# Side-chain replacements in a nanobody against a Membranihabitans DUF2007 protein

The nanobody covers a surface where a helix and an N-terminal strand run alongside each other on the target, a DUF2007 domain-containing protein from Membranihabitans. All structures and binding effects described here come from calculation, with no laboratory measurement.

Target sequence: MKLVHTTQDRITANIIKAELENNNIETVIMDKKDSAINSFGFLEIYVTDPEFELAKKVVHETLEEHAEE

Starting nanobody: QVQLVESGGGLVQAGGSLKVSCAASGRTSIIEGTAWFRQAPGKEREFVSGISKDGITVYADSVKGRFTISRDNTKNTVSLQMDSLKPEDTAVYYCAADASPGIPSEEPEFYYYWGQGTQVTVSS

The predicted pose of the binder on its target:
Amino acid sequence: MKLVHTTQDRITANIIKAELENNNIETVIMDKKDSAINSFGFLEIYVTDPEFELAKKVVHETLEEHAEE
Amino acid sequence: QVQLVESGGGLVQAGGSLKVSCAASGRTSIIEGTAWFRQAPGKEREFVSGISKDGITVYADSVKGRFTISRDNTKNTVSLQMDSLKPEDTAVYYCAADASPGIPSEEPEFYYYWGQGTQVTVSS
Repeated sequence: MKLVHTTQDRITANIIKAELENNNIETVIMDKKDSAINSFGFLEIYVTDPEFELAKKVVHETLEEHAEE
Repeated sequence: QVQLVESGGGLVQAGGSLKVSCAASGRTSIIEGTAWFRQAPGKEREFVSGISKDGITVYADSVKGRFTISRDNTKNTVSLQMDSLKPEDTAVYYCAADASPGIPSEEPEFYYYWGQGTQVTVSS
């Protein structure tokens, strides 16, 4: 599994996961917790190594579309 | 779409200085990290320096103390000030960017957006 993206925003993470799965890319989100405080850490998005390049494309196209002001 | 365009390359004598700039256009708000890579003829592309939106900077050992990466505040421009230039700094310098936050990656495959490069030539 290879890290394709990180974000602090759960809505963004879920949108990306949905788009990756719509492209038949199996996706795992890991919620990383800060060591000293019980606080919300970064959300890490993982895909398999063969799918990494396509996943990067899907991630960036998704973020471009949702970056409207 | 996001587009990156490098500028500022040229010919300079050893010991001289040069500033290269990377201008981003399009949906630039998604960019969280920007880096400079360089490639000399017959060599692999190598990491030079990176900067995050929060101001975290990373430098390759070969350029520490000589190169300074910076971001312009509201401009979509990242610059690399190159001082004390040596002939071994001769390369095409590429700007690269990615939407992931955090410490800038030294791995070229991590970056999704790439510029076309600007030539820097350092003569003896």

Numbering is sequential along each chain, without an antibody numbering scheme. At the start, the binder's CDR3 loop spans target His5 and Thr6 on the strand and Lys56, Lys57, His60 and Glu64 on the helix. Its CDR1 loop rests against target Leu63 and Glu64. Each mutant is built on and compared with the baseline, the best design so far.

## p.Ile30Tyr

The p.Ile30Tyr mutant performs on a par with the baseline in silico. In CDR1, the larger ring keeps isoleucine's contacts with target Leu63 and Glu64 and also reaches His60 and Ala67. Binder Tyr113 loses its hydrogen bond to Glu64, possibly offsetting the gain. Ile30 stays.

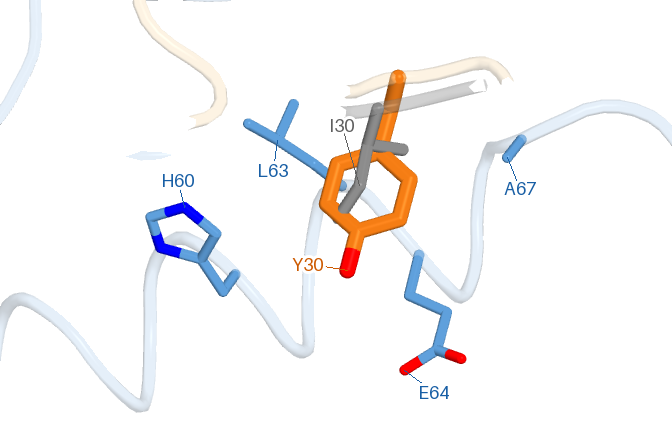
The p.Ile30Tyr site beside target His60, Leu63, Glu64 and Ala67, with the old side chain gray, the new one orange and target residues blue. Throughout, dashed lines are the polar contacts of just the one model drawn; only those that persist from model to model count as bonds in the text.

## p.Ser29Ala and p.Tyr112Gly

Together, p.Ser29Ala and p.Tyr112Gly underperform severely in silico, and no reliable complex emerges. Binder Ser29 only grazes target Ala67, whereas Tyr112 in CDR3 lies against Lys56, Lys57 and His60. Removing that ring is the likelier cause, though neither replacement is isolated.

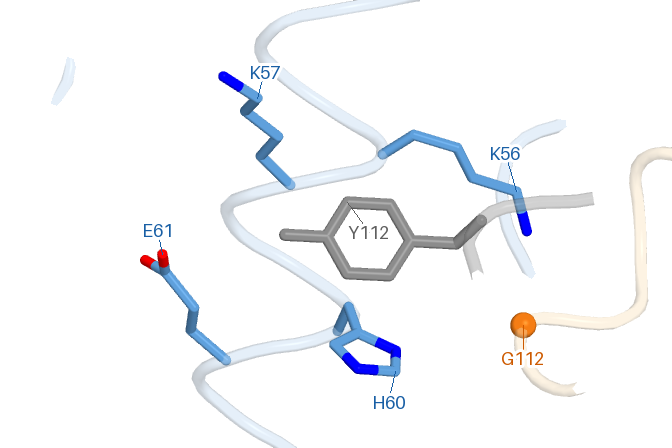
The p.Tyr112Gly site with target Lys56, Lys57, His60 and Glu61.

## p.Ala99Asn and p.Tyr112His

The mutant carrying p.Ala99Asn and p.Tyr112His underperforms by a wide margin in silico. Binder Ala99 in CDR3 normally nestles against target His60 and hydrogen-bonds to it through the backbone. Asparagine could crowd this spot, or histidine could cover the helix less well than tyrosine, but the binding geometry is too uncertain to tell.

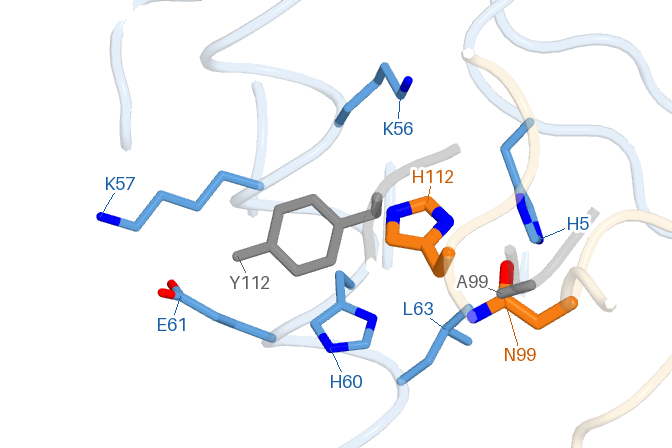
The p.Ala99Asn and p.Tyr112His sites with target His5, Lys56, Lys57, His60, Glu61 and Leu63.

## p.Pro101Arg

With p.Pro101Arg, the nanobody outperforms the baseline in silico. Proline in CDR3 simply rests on target Thr6. Arginine forms backbone hydrogen bonds with Thr6, including one to its main chain, and both touches and hydrogen-bonds to Gln8. Proline lacks a backbone NH, so replacing it plausibly helps the loop pair with the strand. Arg101 enters the baseline.

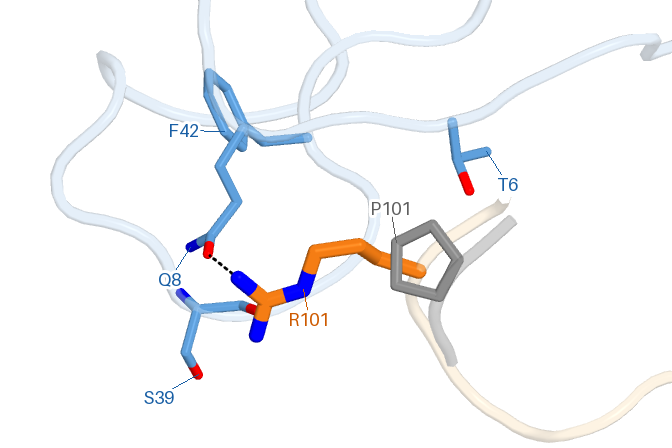
The p.Pro101Arg site with target Thr6, Gln8, Ser39 and Phe42.

## p.Ala99Tyr and p.Tyr112Ser

Combining p.Ala99Tyr with p.Tyr112Ser gives a mutant that greatly underperforms in silico and has no dependable docked structure. Both original residues touch target His60. One replacement adds bulk there and the other removes it, so either could disturb the fit.

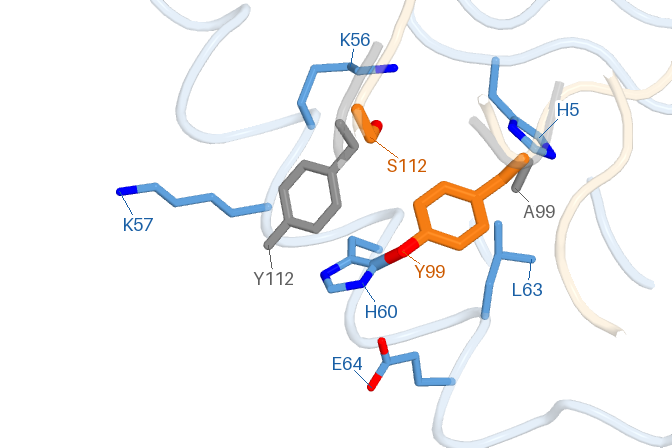
The p.Ala99Tyr and p.Tyr112Ser sites with target His5, Lys56, Lys57, His60, Leu63 and Glu64.

## p.Ile30Leu and p.Glu109Lys

The pair p.Ile30Leu and p.Glu109Lys underperforms heavily in silico, leaving the nanobody's placement unresolved. In the baseline, Ile30 touches target Leu63, and Glu109 in CDR3 forms a salt bridge with target Lys2. Reversing that charge seems more disruptive than exchanging similar hydrophobic residues, although the pair cannot separate the effects.

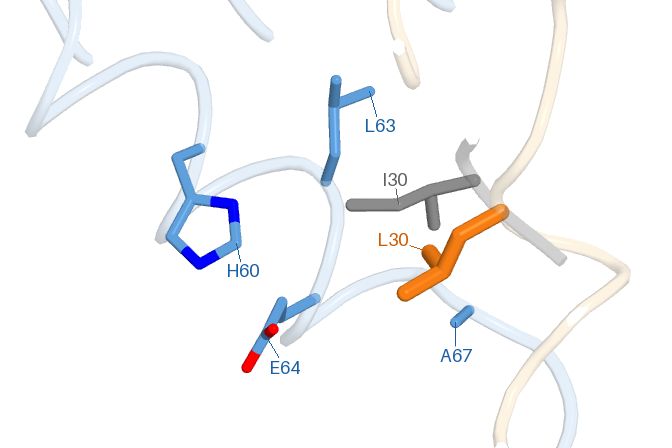
The p.Ile30Leu site with target His60, Leu63, Glu64 and Ala67.

## p.Ala99Thr

On its own, p.Ala99Thr underperforms sharply in silico. Alanine's close fit and backbone hydrogen bond to target His60 give way to a complex that cannot be modelled with confidence. Threonine is only modestly larger, which suggests there is little spare room here.

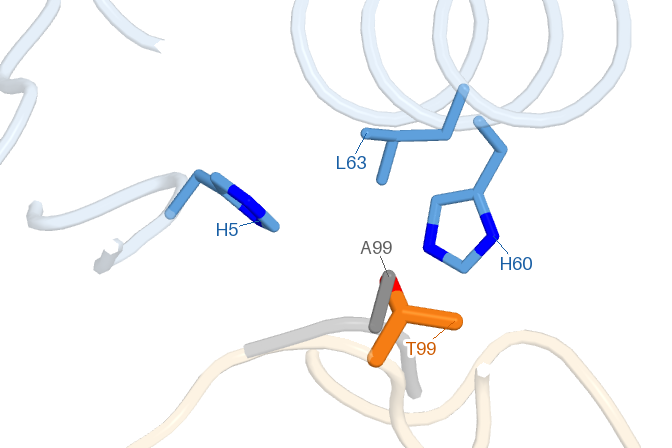
The p.Ala99Thr site with target His5, His60 and Leu63.

## p.Gly33Leu

The p.Gly33Leu mutant outperforms the baseline in silico. Neither residue at this CDR1 position makes lasting contact with the target, and binder Arg101 loses its packing on Gln8 and a hydrogen bond to Thr6. The contacts do not explain the gain, though leucine might steady the binder's loops. Leu33 is carried forward.

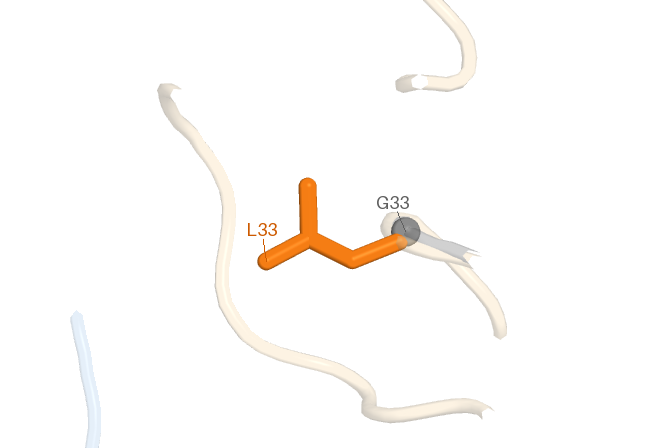
The p.Gly33Leu site, with no target residue near enough to draw.

## p.Ser29Trp

Introducing p.Ser29Trp makes the nanobody underperform in silico. Serine brushes target Ala67 and Glu68, just past the helix. Tryptophan settles against Ala67, but binder Ile30 loses contact with Leu63, so the bulky ring may displace its neighbour.

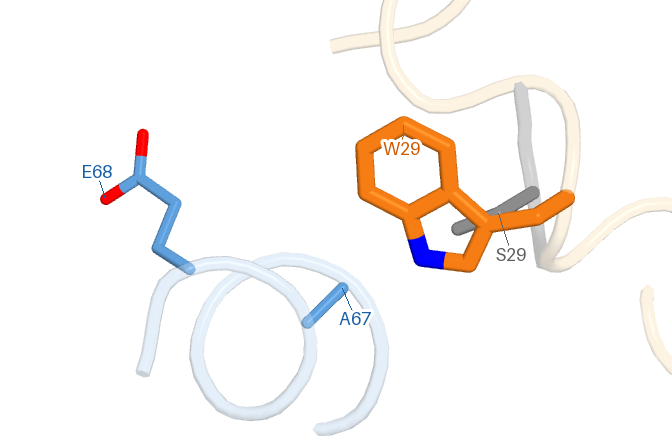
The p.Ser29Trp site with target Ala67 and Glu68.

## p.Phe110Thr

In silico, p.Phe110Thr roughly matches the baseline. Both residues at this CDR3 position hydrogen-bond to target Lys56 through their backbone, so the ring appears dispensable. Binder Arg101 regains contact with Gln8 and Glu109 meets Phe52, without a net benefit. The baseline keeps Phe110.

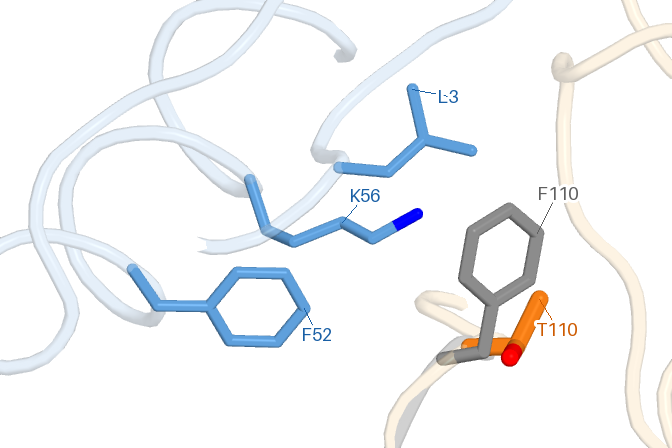
The p.Phe110Thr site with target Leu3, Phe52 and Lys56.

## p.Ser100Arg

The p.Ser100Arg mutant underperforms drastically in silico and yields no trustworthy binding arrangement. Serine in CDR3 hydrogen-bonds to target His5 and the backbone of Thr6. Arginine is probably too long to sit so close to the strand.

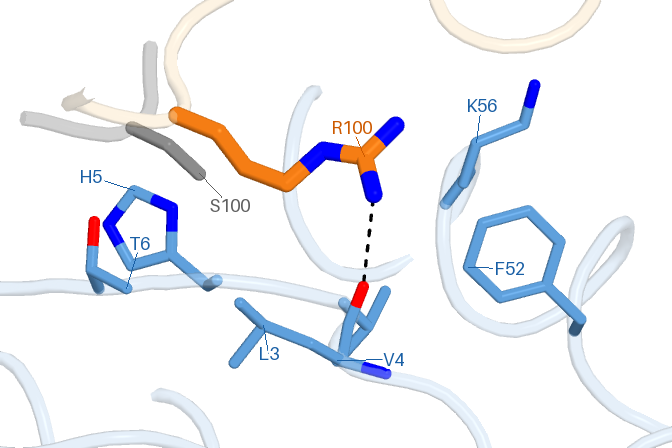
The p.Ser100Arg site with target Leu3, Val4, His5, Thr6, Phe52 and Lys56.

## p.Arg101Leu and p.Phe110Gln

Made together, p.Arg101Leu and p.Phe110Gln outperform the baseline in silico. Leucine keeps the main-chain pairing with target Thr6 and trades the Gln8 hydrogen bond for packing against Thr6, Thr7, Gln8 and Phe42. Glutamine retains the backbone bond to Lys56, and its amide reaches the backbone of target Leu3. Elsewhere, binder Glu109 gains contact with Phe52, while Ser100 loses its hydrogen bond to His5. Either replacement could account for the gain, and both join the baseline.

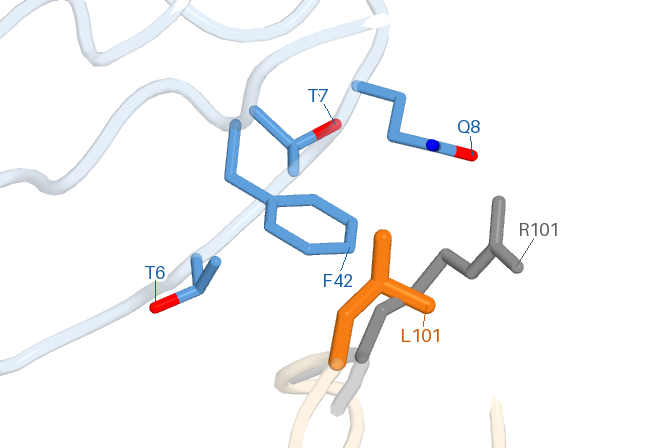
The p.Arg101Leu site with target Thr6, Thr7, Gln8 and Phe42.

## p.Leu101Phe and p.Tyr112Gln

With p.Leu101Phe and p.Tyr112Gln, the design underperforms badly in silico. Phenylalanine keeps most of leucine's contacts, exchanging target Thr7 for Ile37. Glutamine touches only His60, giving up Lys56 and Lys57. Binder Ser100 swaps its Thr6 hydrogen bond and His5 packing for a bond to His5, and Gln110 releases Leu3. Reduced helix coverage may matter, but the replacements are not separated.

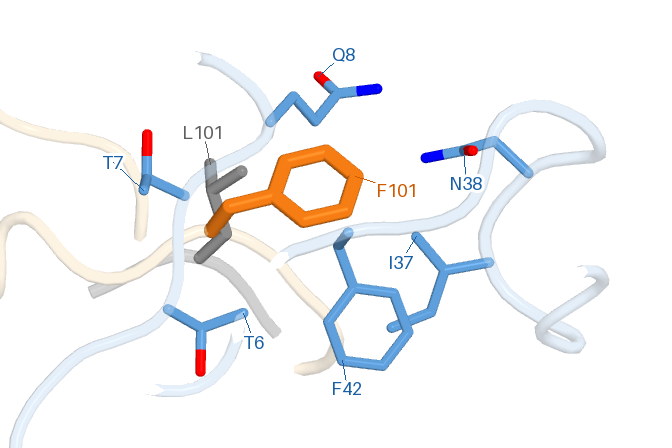
The p.Leu101Phe site with target Thr6, Thr7, Gln8, Ile37, Asn38 and Phe42.

## p.Tyr113His

By itself, p.Tyr113His underperforms substantially in silico. Histidine at this CDR3 position preserves the hydrogen bond to target Glu64 but loses tyrosine's packing against His60 and Glu64. Binder Gln110 also loses its bond to Leu3, while Arg27 picks up Ala67 and Glu69. The larger ring's contact with the helix seems important.

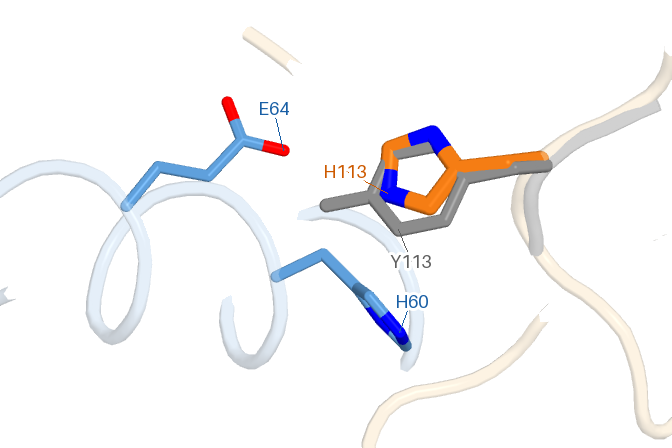
The p.Tyr113His site with target His60 and Glu64.

## p.Ser100His

The p.Ser100His replacement underperforms by a large margin in silico. Histidine still touches target His5 and adds Leu3, but a hydrogen bond to the Thr6 side chain replaces serine's bond to the Thr6 backbone. The ring may be too bulky for a close approach to the strand.

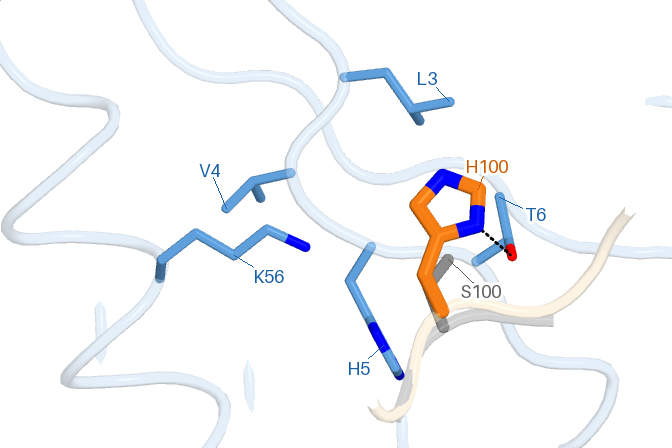
The p.Ser100His site with target Leu3, Val4, His5, Thr6 and Lys56.

## p.Ser100Asn and p.Tyr112Phe

The mutant with p.Ser100Asn and p.Tyr112Phe underperforms in silico. Asparagine keeps serine's contacts and adds a hydrogen bond to target His5, while phenylalanine covers Lys56, Lys57 and His60 as tyrosine does. Binder Leu101, however, now bonds to the side chain of Thr6 instead of its main chain. That shift may be the cost, though it cannot be assigned to either replacement.

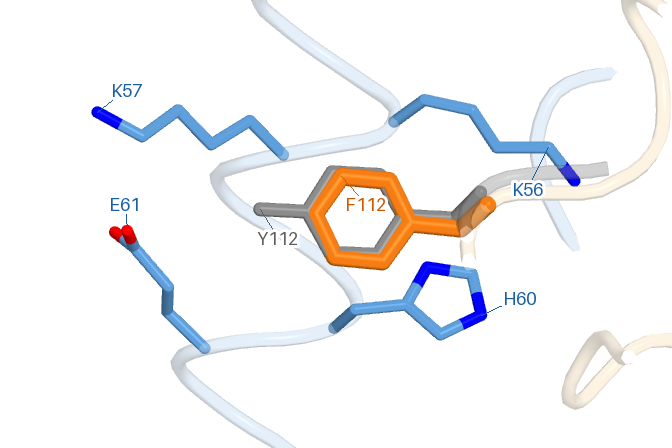
The p.Tyr112Phe site with target Lys56, Lys57, His60 and Glu61.

## p.Ala99Tyr and p.Tyr113His

Paired, p.Ala99Tyr and p.Tyr113His underperform severely in silico. Tyr99 packs on target His60, Leu63 and Glu64 and hydrogen-bonds to Glu64, but lacks alanine's backbone bond to His60. His113 again keeps only its Glu64 bond. Binder Gln1 loses its bond to Glu64, and Ile30 moves from Leu63 to Ala67. Since p.Tyr113His is already very costly alone, the effect of Tyr99 remains unclear.

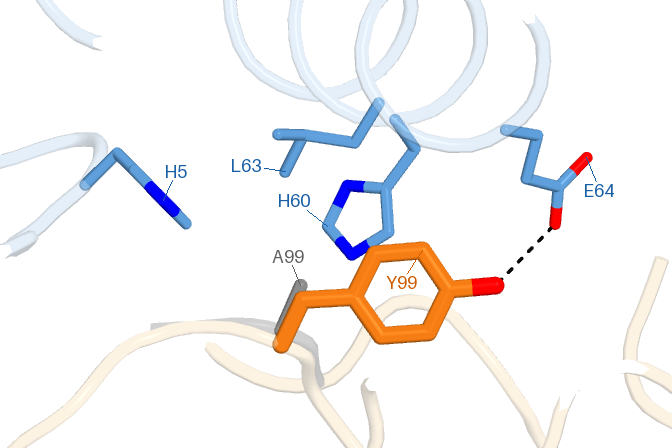
The p.Ala99Tyr site with target His5, His60, Leu63 and Glu64.

## p.Ser100Glu

With p.Ser100Glu, the nanobody underperforms in silico. Glutamate keeps serine's contacts with target His5 and the Thr6 backbone and engages Thr6 further, while binder Arg27 gains Ala67. However, binder Leu101 loses its main-chain pairing with Thr6 and its packing on Thr7 and Gln8. The longer side chain appears to push its neighbour off the strand.

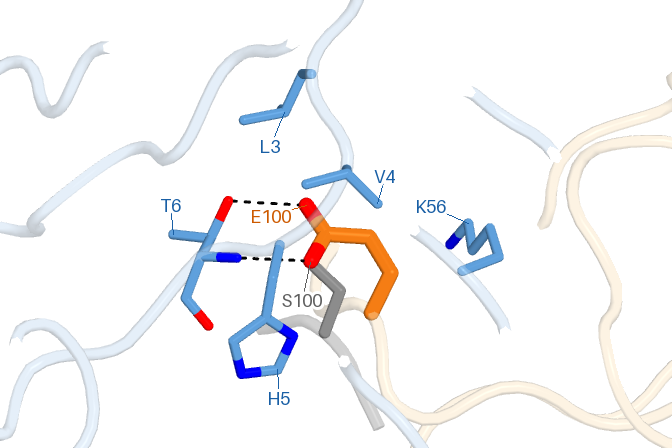
The p.Ser100Glu site with target Leu3, Val4, His5, Thr6 and Lys56.

## p.Asp98Arg

The charge reversal p.Asp98Arg greatly underperforms in silico. Aspartate in CDR3 forms a salt bridge with target Lys56 and a hydrogen bond to His60, whereas arginine bonds only to the backbone of Val4. Binder Ala99 loses its packing on His60, and Gln110 loses its bonds to Leu3 and Lys56. Binder Arg27 and Glu109 find new hydrogen bonds, but Glu109 also approaches the like-charged target Glu53. A positive charge beside Lys56 probably unsettles the loop.

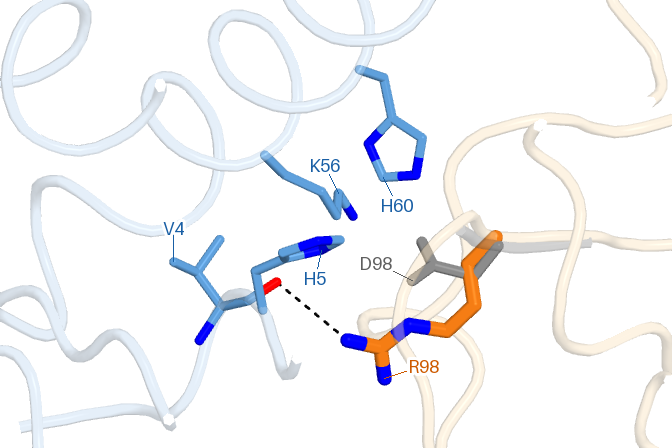
The p.Asp98Arg site with target Val4, His5, Lys56 and His60.

## The best design and what the target favors

The best design carries p.Gly33Leu, p.Pro101Leu and p.Phe110Gln. It far outperforms the starting nanobody in silico, and its interface is predicted with confidence.

Final nanobody: QVQLVESGGGLVQAGGSLKVSCAASGRTSIIELTAWFRQAPGKEREFVSGISKDGITVYADSVKGRFTISRDNTKNTVSLQMDSLKPEDTAVYYCAADASLGIPSEEPEQYYYWGQGTQVTVSS

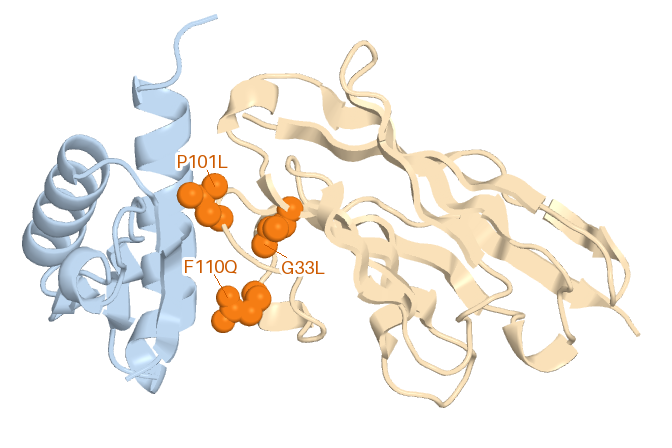
The final complex, with the target pale blue, the binder pale orange and side chains that differ from the start as orange spheres.

Along the target helix, the predictions favor an acidic binder residue at 98 facing Lys56, a small alanine at 99 against His60, and tyrosine at 113 across His60 and Glu64. Tyrosine at 112 covers Lys56, Lys57 and His60, although it is only ever replaced alongside another residue.

Along the strand, they favor a compact serine at binder position 100 and a residue at 101 whose backbone can pair with target Thr6. Leu101, which also reaches Phe42, and Gln110, which bonds to the Leu3 backbone, are favored as a pair. Binder Glu109 complements target Lys2, and Leu33 helps without steady target contact.

The predictions argue against enlarging binder positions 99 or 100, shrinking the rings at 112 or 113, placing tryptophan at 29, and making 98 or possibly 109 positive. Extra contacts tend not to pay when they cost the neighbouring residues their hold on the target.